Mutating an antibody Fv against the addiction module toxin RelE

Target, RelE: MYKVYRTETFDRRFRKLSNEEQKQIELIEQQLKINPFVGKPLGYKFFREKKIKGKRLYYLVYENIVLVLLVGLSDKKDQQATINLIKNRIPEYYDAVKKAIKED

Starting Fv, with VH and VL each numbered sequentially: VH: EVQLVQSGAEVKKPGSSVKVSCKASGYTFTIYGTNWVRQAPGQGLEWMGEIIPLFDFTFYAQKFQGRVTITADKSTSTAYMELSSLRSEDTAVYYCARDPISSEKFGVLDYWGQGTTVTVSS VL: DIQMTQSPSSLSASVGDRVTITCRISENIYDELAWYQQKPGKAPKLLIYAADKLEDGVPSRFSGSGSGTDFTLTISSLQPEDFATYYCQHKYDSILTFGQGTKLEIK

All structures and outcomes here are model predictions, and none has been checked by experiment.

The first mutant combines VH D99->A and VH G107->I in CDR-H3. D99 lies against target Y44 and hydrogen-bonds to it, while G107 has no steady contact. Owing to the pair, the predicted complex strengthens, and this mutant becomes the running best. A99 only grazes Y44, and I107 brushes target G43. Removing a partly buried charge or filling space beside the target loop may help, but these faint contacts do not settle it.

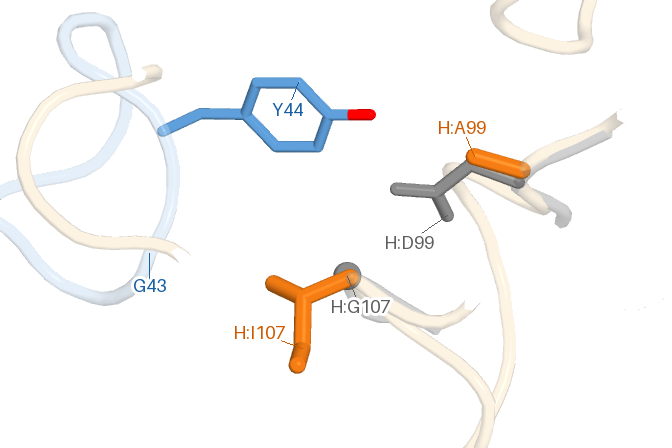
VH D99->A and VH G107->I beside target G43 and Y44, with old side chains gray, new ones orange and target residues blue. Each close-up shows one of several predicted models, with close polar atoms joined by dashes; only those that persist from model to model count as bonds in the text.

Next is VH F57->E in CDR-H2, where the phenylalanine rests against target F46 and N64. As a result, predicted affinity decreases, so F57 stays. The glutamate loses those contacts and sits near target E63, probably trading aromatic packing for repulsion between like charges.

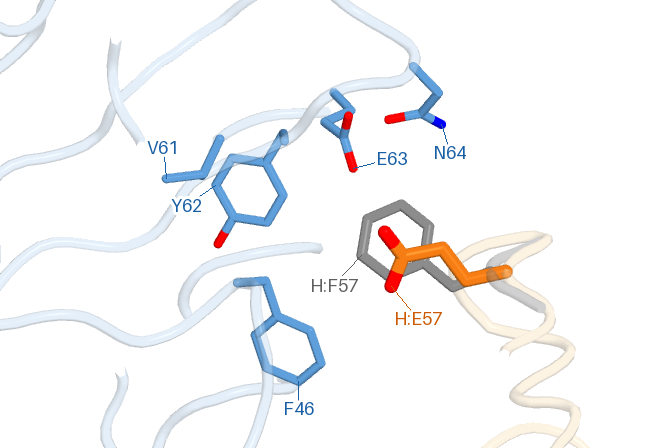
VH F57->E with target F46, E63 and N64.

Another mutant carries VH F55->R, F57->Y and S102->K with VL Y30->K. VH F55 nestles among target F46, Y62, I90 and Y94, and VH F57 meets F46 and N64. VH S102 touches P91 and hydrogen-bonds to the backbone of K87 and N88, while VL Y30 touches L42 and hydrogen-bonds to E49 and R56. The predicted outcome is a large loss of binding, and the set is dropped. The model cannot place this Fv reliably. Three new positive charges, one in a hydrophobic patch, are plausible causes that cannot be separated.

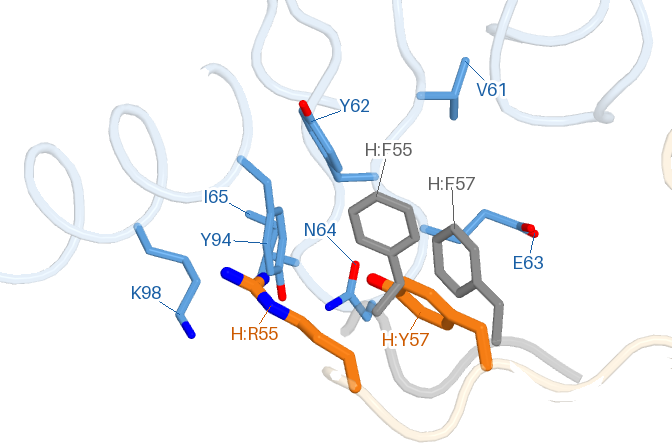
VH F57->Y and VH F55->R overlaid on the earlier pose, near target Y62, E63, N64 and Y94.

VH F55->G and F106->T come together with VL D93->E and S94->R. VH F55 occupies its hydrophobic patch, and VH F106 contacts target Y44, F47, K87 and I90. In CDR-L3, D93 touches target P41 and forms a salt bridge with R48, S94 touches Y44 and hydrogen-bonds to the K45 backbone, and both pair backbone to backbone with G43. Given these mutations, the mutant is expected to fall far short of the running best. No dependable binding mode emerges. Losing two aromatic rings likely removes much nonpolar packing, though the VL mutations may also contribute.

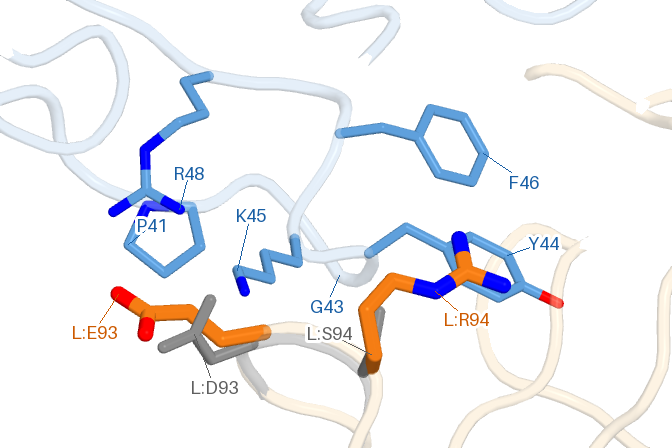
VL S94->R and VL D93->E overlaid on the earlier pose, beside target G43, Y44, K45 and R48.

VH F57->T is paired with VL Y92->F. The old residues touch target F46 and N64, and target P41, respectively. Per the model, the pair probably impairs recognition severely, and neither is kept. The docking is too uncertain to read contacts. VL F92 retains its ring, which makes the smaller VH T57 the likelier culprit, though neither is tested alone.

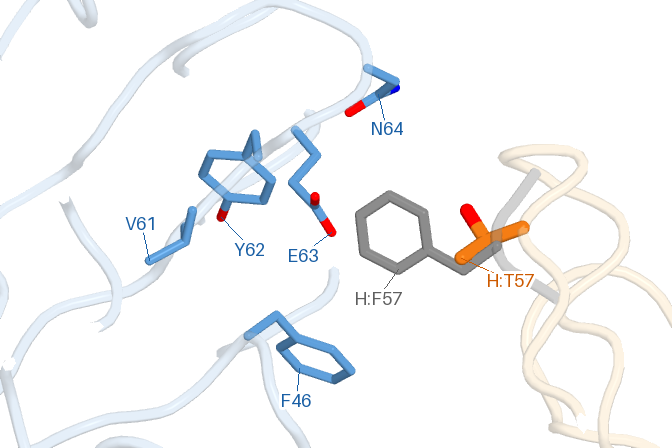
VH F57->T overlaid on the earlier pose, near target F46, Y62 and N64.

VH F57->D alone replaces the same ring beside target F46 and N64. With this mutation, predicted binding goes down sharply, and F57 again stays. The Fv has no well-defined placement. As with glutamate, the likely problem is an acid near target E63 where a ring used to cover F46.

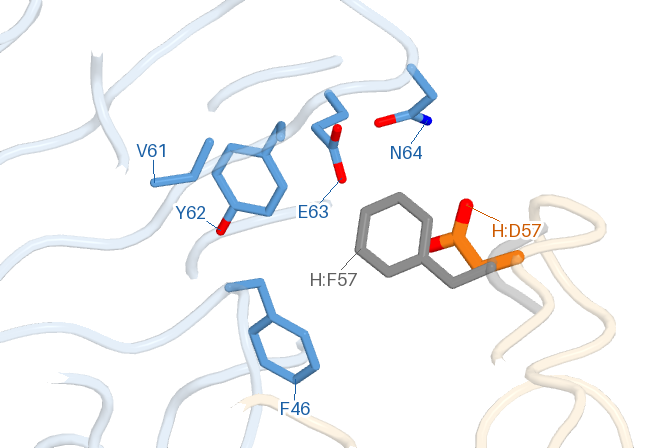
VH F57->D overlaid on the earlier pose, near target F46, E63 and N64.

VH I52->F enlarges a CDR-H2 residue that touches target Y44 and F46. Owing to this mutation, the modelled complex weakens greatly, so I52 remains. F52 still meets both rings, but contacts shift elsewhere: VH L54, I101 and S103 gain target Y94, I90 and N84, respectively, while VH F59 loses Y44 and VH S102 loses P91. The extra bulk may push the Fv out of register, although the contacts alone do not explain so large a drop.

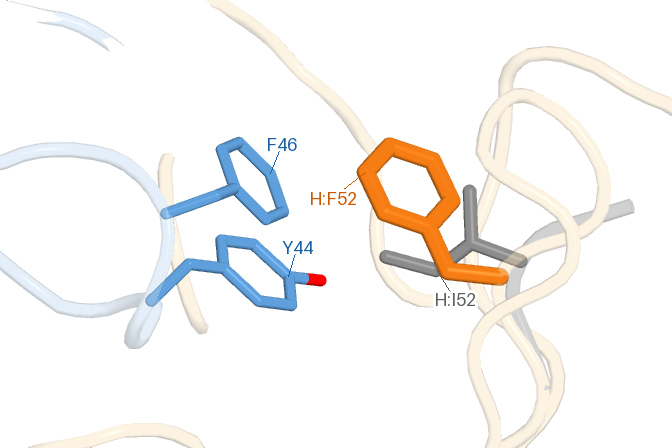
VH I52->F with target Y44 and F46.

VL E32->L in CDR-L1 replaces a glutamate that forms a salt bridge with target K87. As a result, predicted affinity increases, and this becomes the running best. L32 settles against target L42, and VH S102 gains a hydrogen bond to the backbone of target R89. Burying leucine against leucine is probably worth more here than an ion pair that must compete with water.

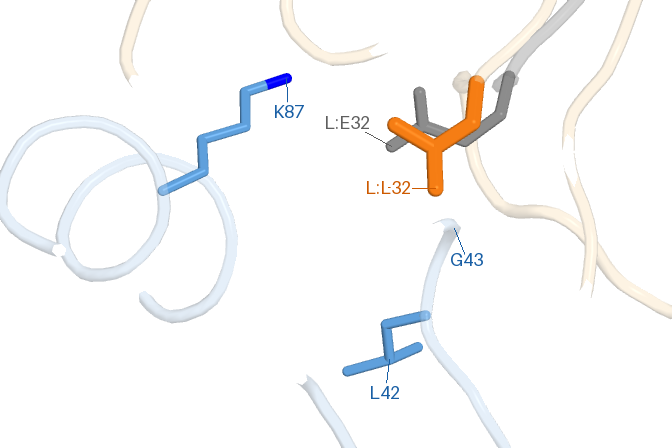
VL E32->L with target L42, G43 and K87.

The next mutant carries VH I31->L, T34->I, P53->L and S103->G. Only S103 has any regular contact, lightly brushing target K87 and N88. The predicted outcome is a gain in binding, and all four enter the running best. VH L31 reaches target P91, and VH G103 forms a backbone-to-backbone hydrogen bond with K87, while VH I34 and L53 stay off the target. VH S102 loses its bond to the K87 backbone, and VH F59 and I101 leave Y44. Glycine may let CDR-H3 approach the helix differently, but the credit belongs to the set.

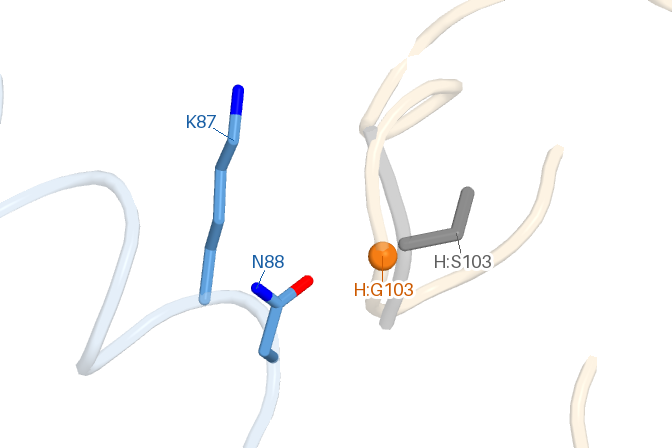
VH S103->G with target K87 and N88.

VH G103->S is combined with VL S94->N. G103 bonds to the target K87 backbone, and S94 lies against target Y44 and K45, hydrogen-bonding to the G43 and K45 backbones. Given this pair, the mutant is expected to bind far less well than the running best, and it is set aside. Its position on the target is unresolved. Earlier designs accommodate VH S103, so suspicion leans toward asparagine crowding the snug VL 94 site, without proof.

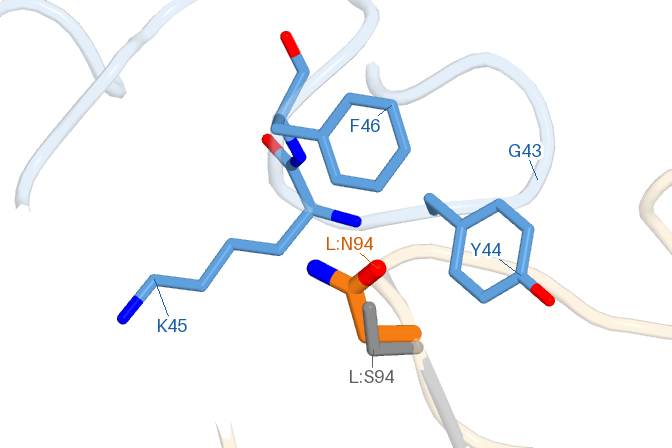
VL S94->N overlaid on the earlier pose, beside target G43, Y44 and K45.

VH L54->M alters a CDR-H2 residue lying against target Y94. Per the model, it probably leaves recognition about the same, and the running best keeps leucine. M54 touches both Y94 and P91, but VH E50 and VL K91 lose their hydrogen bonds to target Y44, and VL S94 loses contact with it. The added nonpolar contact may roughly offset these losses.

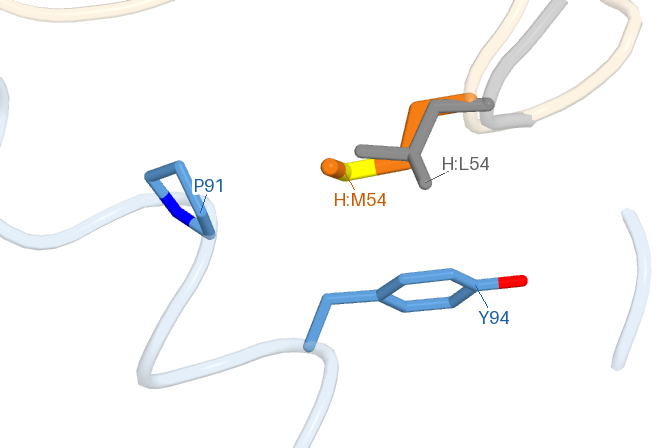
VH L54->M with target P91 and Y94.

VL D31->S, Y92->R, D93->Y and S94->D are made together. D31 touches and hydrogen-bonds to target Q80, Y92 rests on P41, and D93 and S94 hold the target's P41 to K45 stretch, with D93 also bridging to R48. With these mutations, predicted binding goes down steeply, and none is carried forward. No trustworthy arrangement is found. Rewriting three adjacent CDR-L3 residues likely disrupts the backbone pairing, besides removing the acid facing R48.

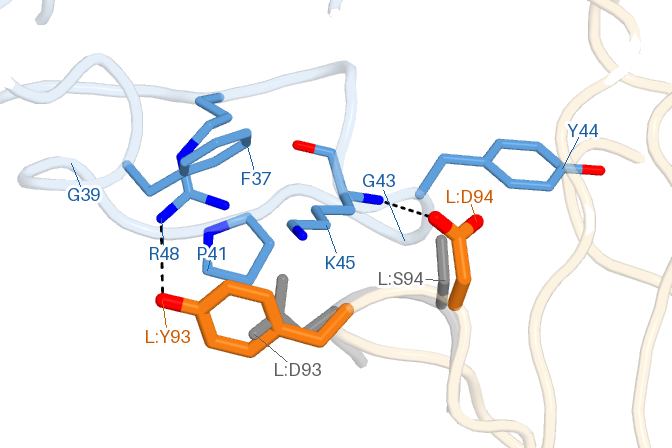
VL D93->Y and VL S94->D with target P41, G43, Y44, K45 and R48.

VH L54->N accompanies VH I107->Y. L54 touches target Y94, and I107 now sits against G43 and Y44. Owing to the pair, the predicted complex weakens markedly, and both are dropped. The new residues keep the same partners, but VH F55 loses target Y62, VH F57 loses N64, and VL K91 loses its hydrogen bond to Y44. Asparagine may suit the nonpolar site less than leucine or methionine, or tyrosine may crowd the target loop.

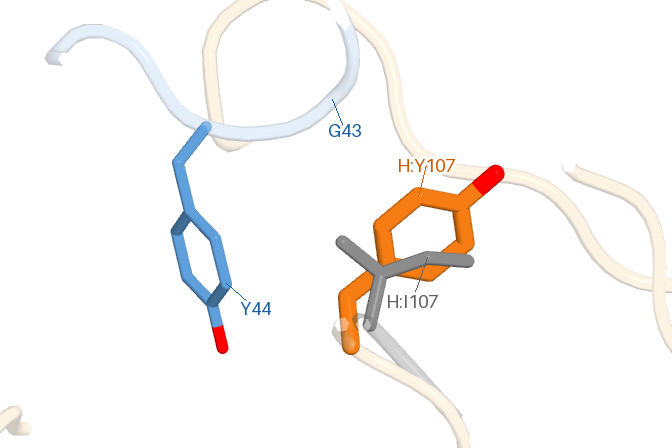
VH I107->Y with target G43 and Y44.

VH F59->T and G103->S join VL L32->R and K91->Y. VH F59 touches target K45, VH G103 bonds to the K87 backbone, VL L32 meets L42, and VL K91 lies along G43 and Y44, hydrogen-bonding to the latter. As a result of these mutations, predicted affinity decreases greatly, leaving the running best unchanged. The model gives no reliable complex. Arginine near target K87 and a new ring beside Y44 are both plausible liabilities, but neither is isolated.

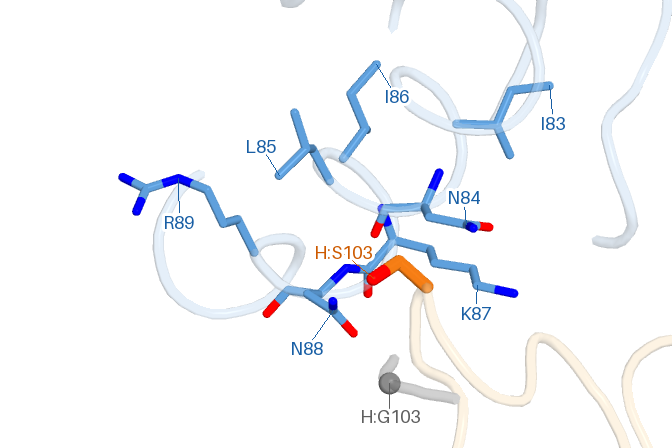
VH G103->S overlaid on the earlier pose, near target N84, K87 and N88.

VL D31->N and D93->A remove two acids. D31 touches and hydrogen-bonds to target Q80, while D93 touches P41, pairs with the G43 backbone and bridges to R48. The predicted outcome is a large loss of binding, so both aspartates stay. N31 preserves the Q80 contacts and A93 keeps P41 and G43, but the R48 salt bridge disappears, as does one between VL E27 and target K40. Lost charge pairing is the likely cause, though its split between the mutations is unknown.

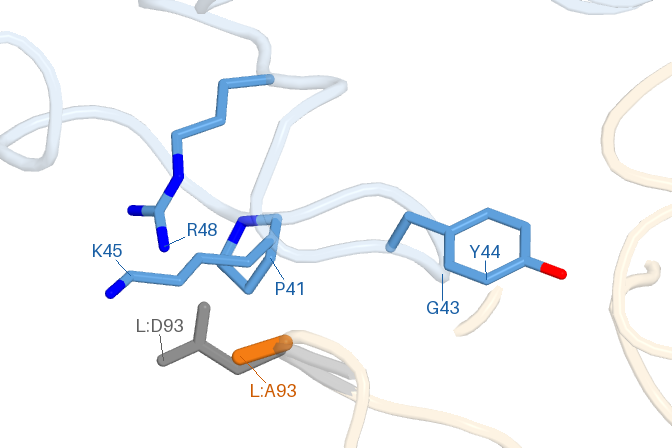
VL D93->A with target P41, G43 and R48.

The best design overall carries VH I31->L, T34->I, P53->L, D99->A, S103->G and G107->I with VL E32->L. It is predicted to bind far better than the starting Fv, with a confidently modelled interface.

Final Fv: VH: EVQLVQSGAEVKKPGSSVKVSCKASGYTFTLYGINWVRQAPGQGLEWMGEIILLFDFTFYAQKFQGRVTITADKSTSTAYMELSSLRSEDTAVYYCARAPISGEKFIVLDYWGQGTTVTVSS VL: DIQMTQSPSSLSASVGDRVTITCRISENIYDLLAWYQQKPGKAPKLLIYAADKLEDGVPSRFSGSGSGTDFTLTISSLQPEDFATYYCQHKYDSILTFGQGTKLEIK

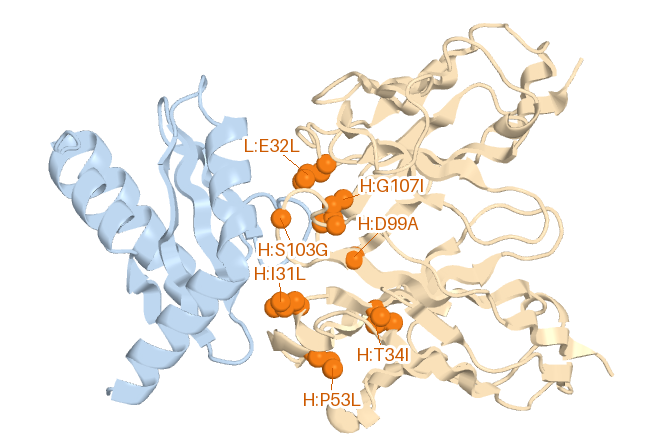
The final complex, with the target pale blue, the Fv pale orange and side chains that differ from the start as orange spheres.

The predictions favor a binder that wraps the target's K40 to F46 loop. Target Y44 is central, surrounded by nonpolar VH I52, F106 and I107 and hydrogen-bonded by VH E50 and VL K91. VL D93 and S94 pair with the loop's backbone, with an acid at 93 facing R48 and a small residue apparently suiting 94. Leucine is favored over glutamate at VL 32 beside target L42, while VL Y30 and D31 supply hydrogen bonds to target E49, R56, Q79 and Q80.

Across target F46, Y62, P91 and Y94, the predictions favor phenylalanines at VH 55 and 57 and leucine or methionine at VH 54. VH L31 and G103 add contacts to target P91 and K87, though they arrive in a group. The clearest things to avoid are an acid at VH 57 and a bulky ring at VH 52. Evidence from combined mutations also argues against stripping the interface's aromatic rings or neutralizing the VL aspartates.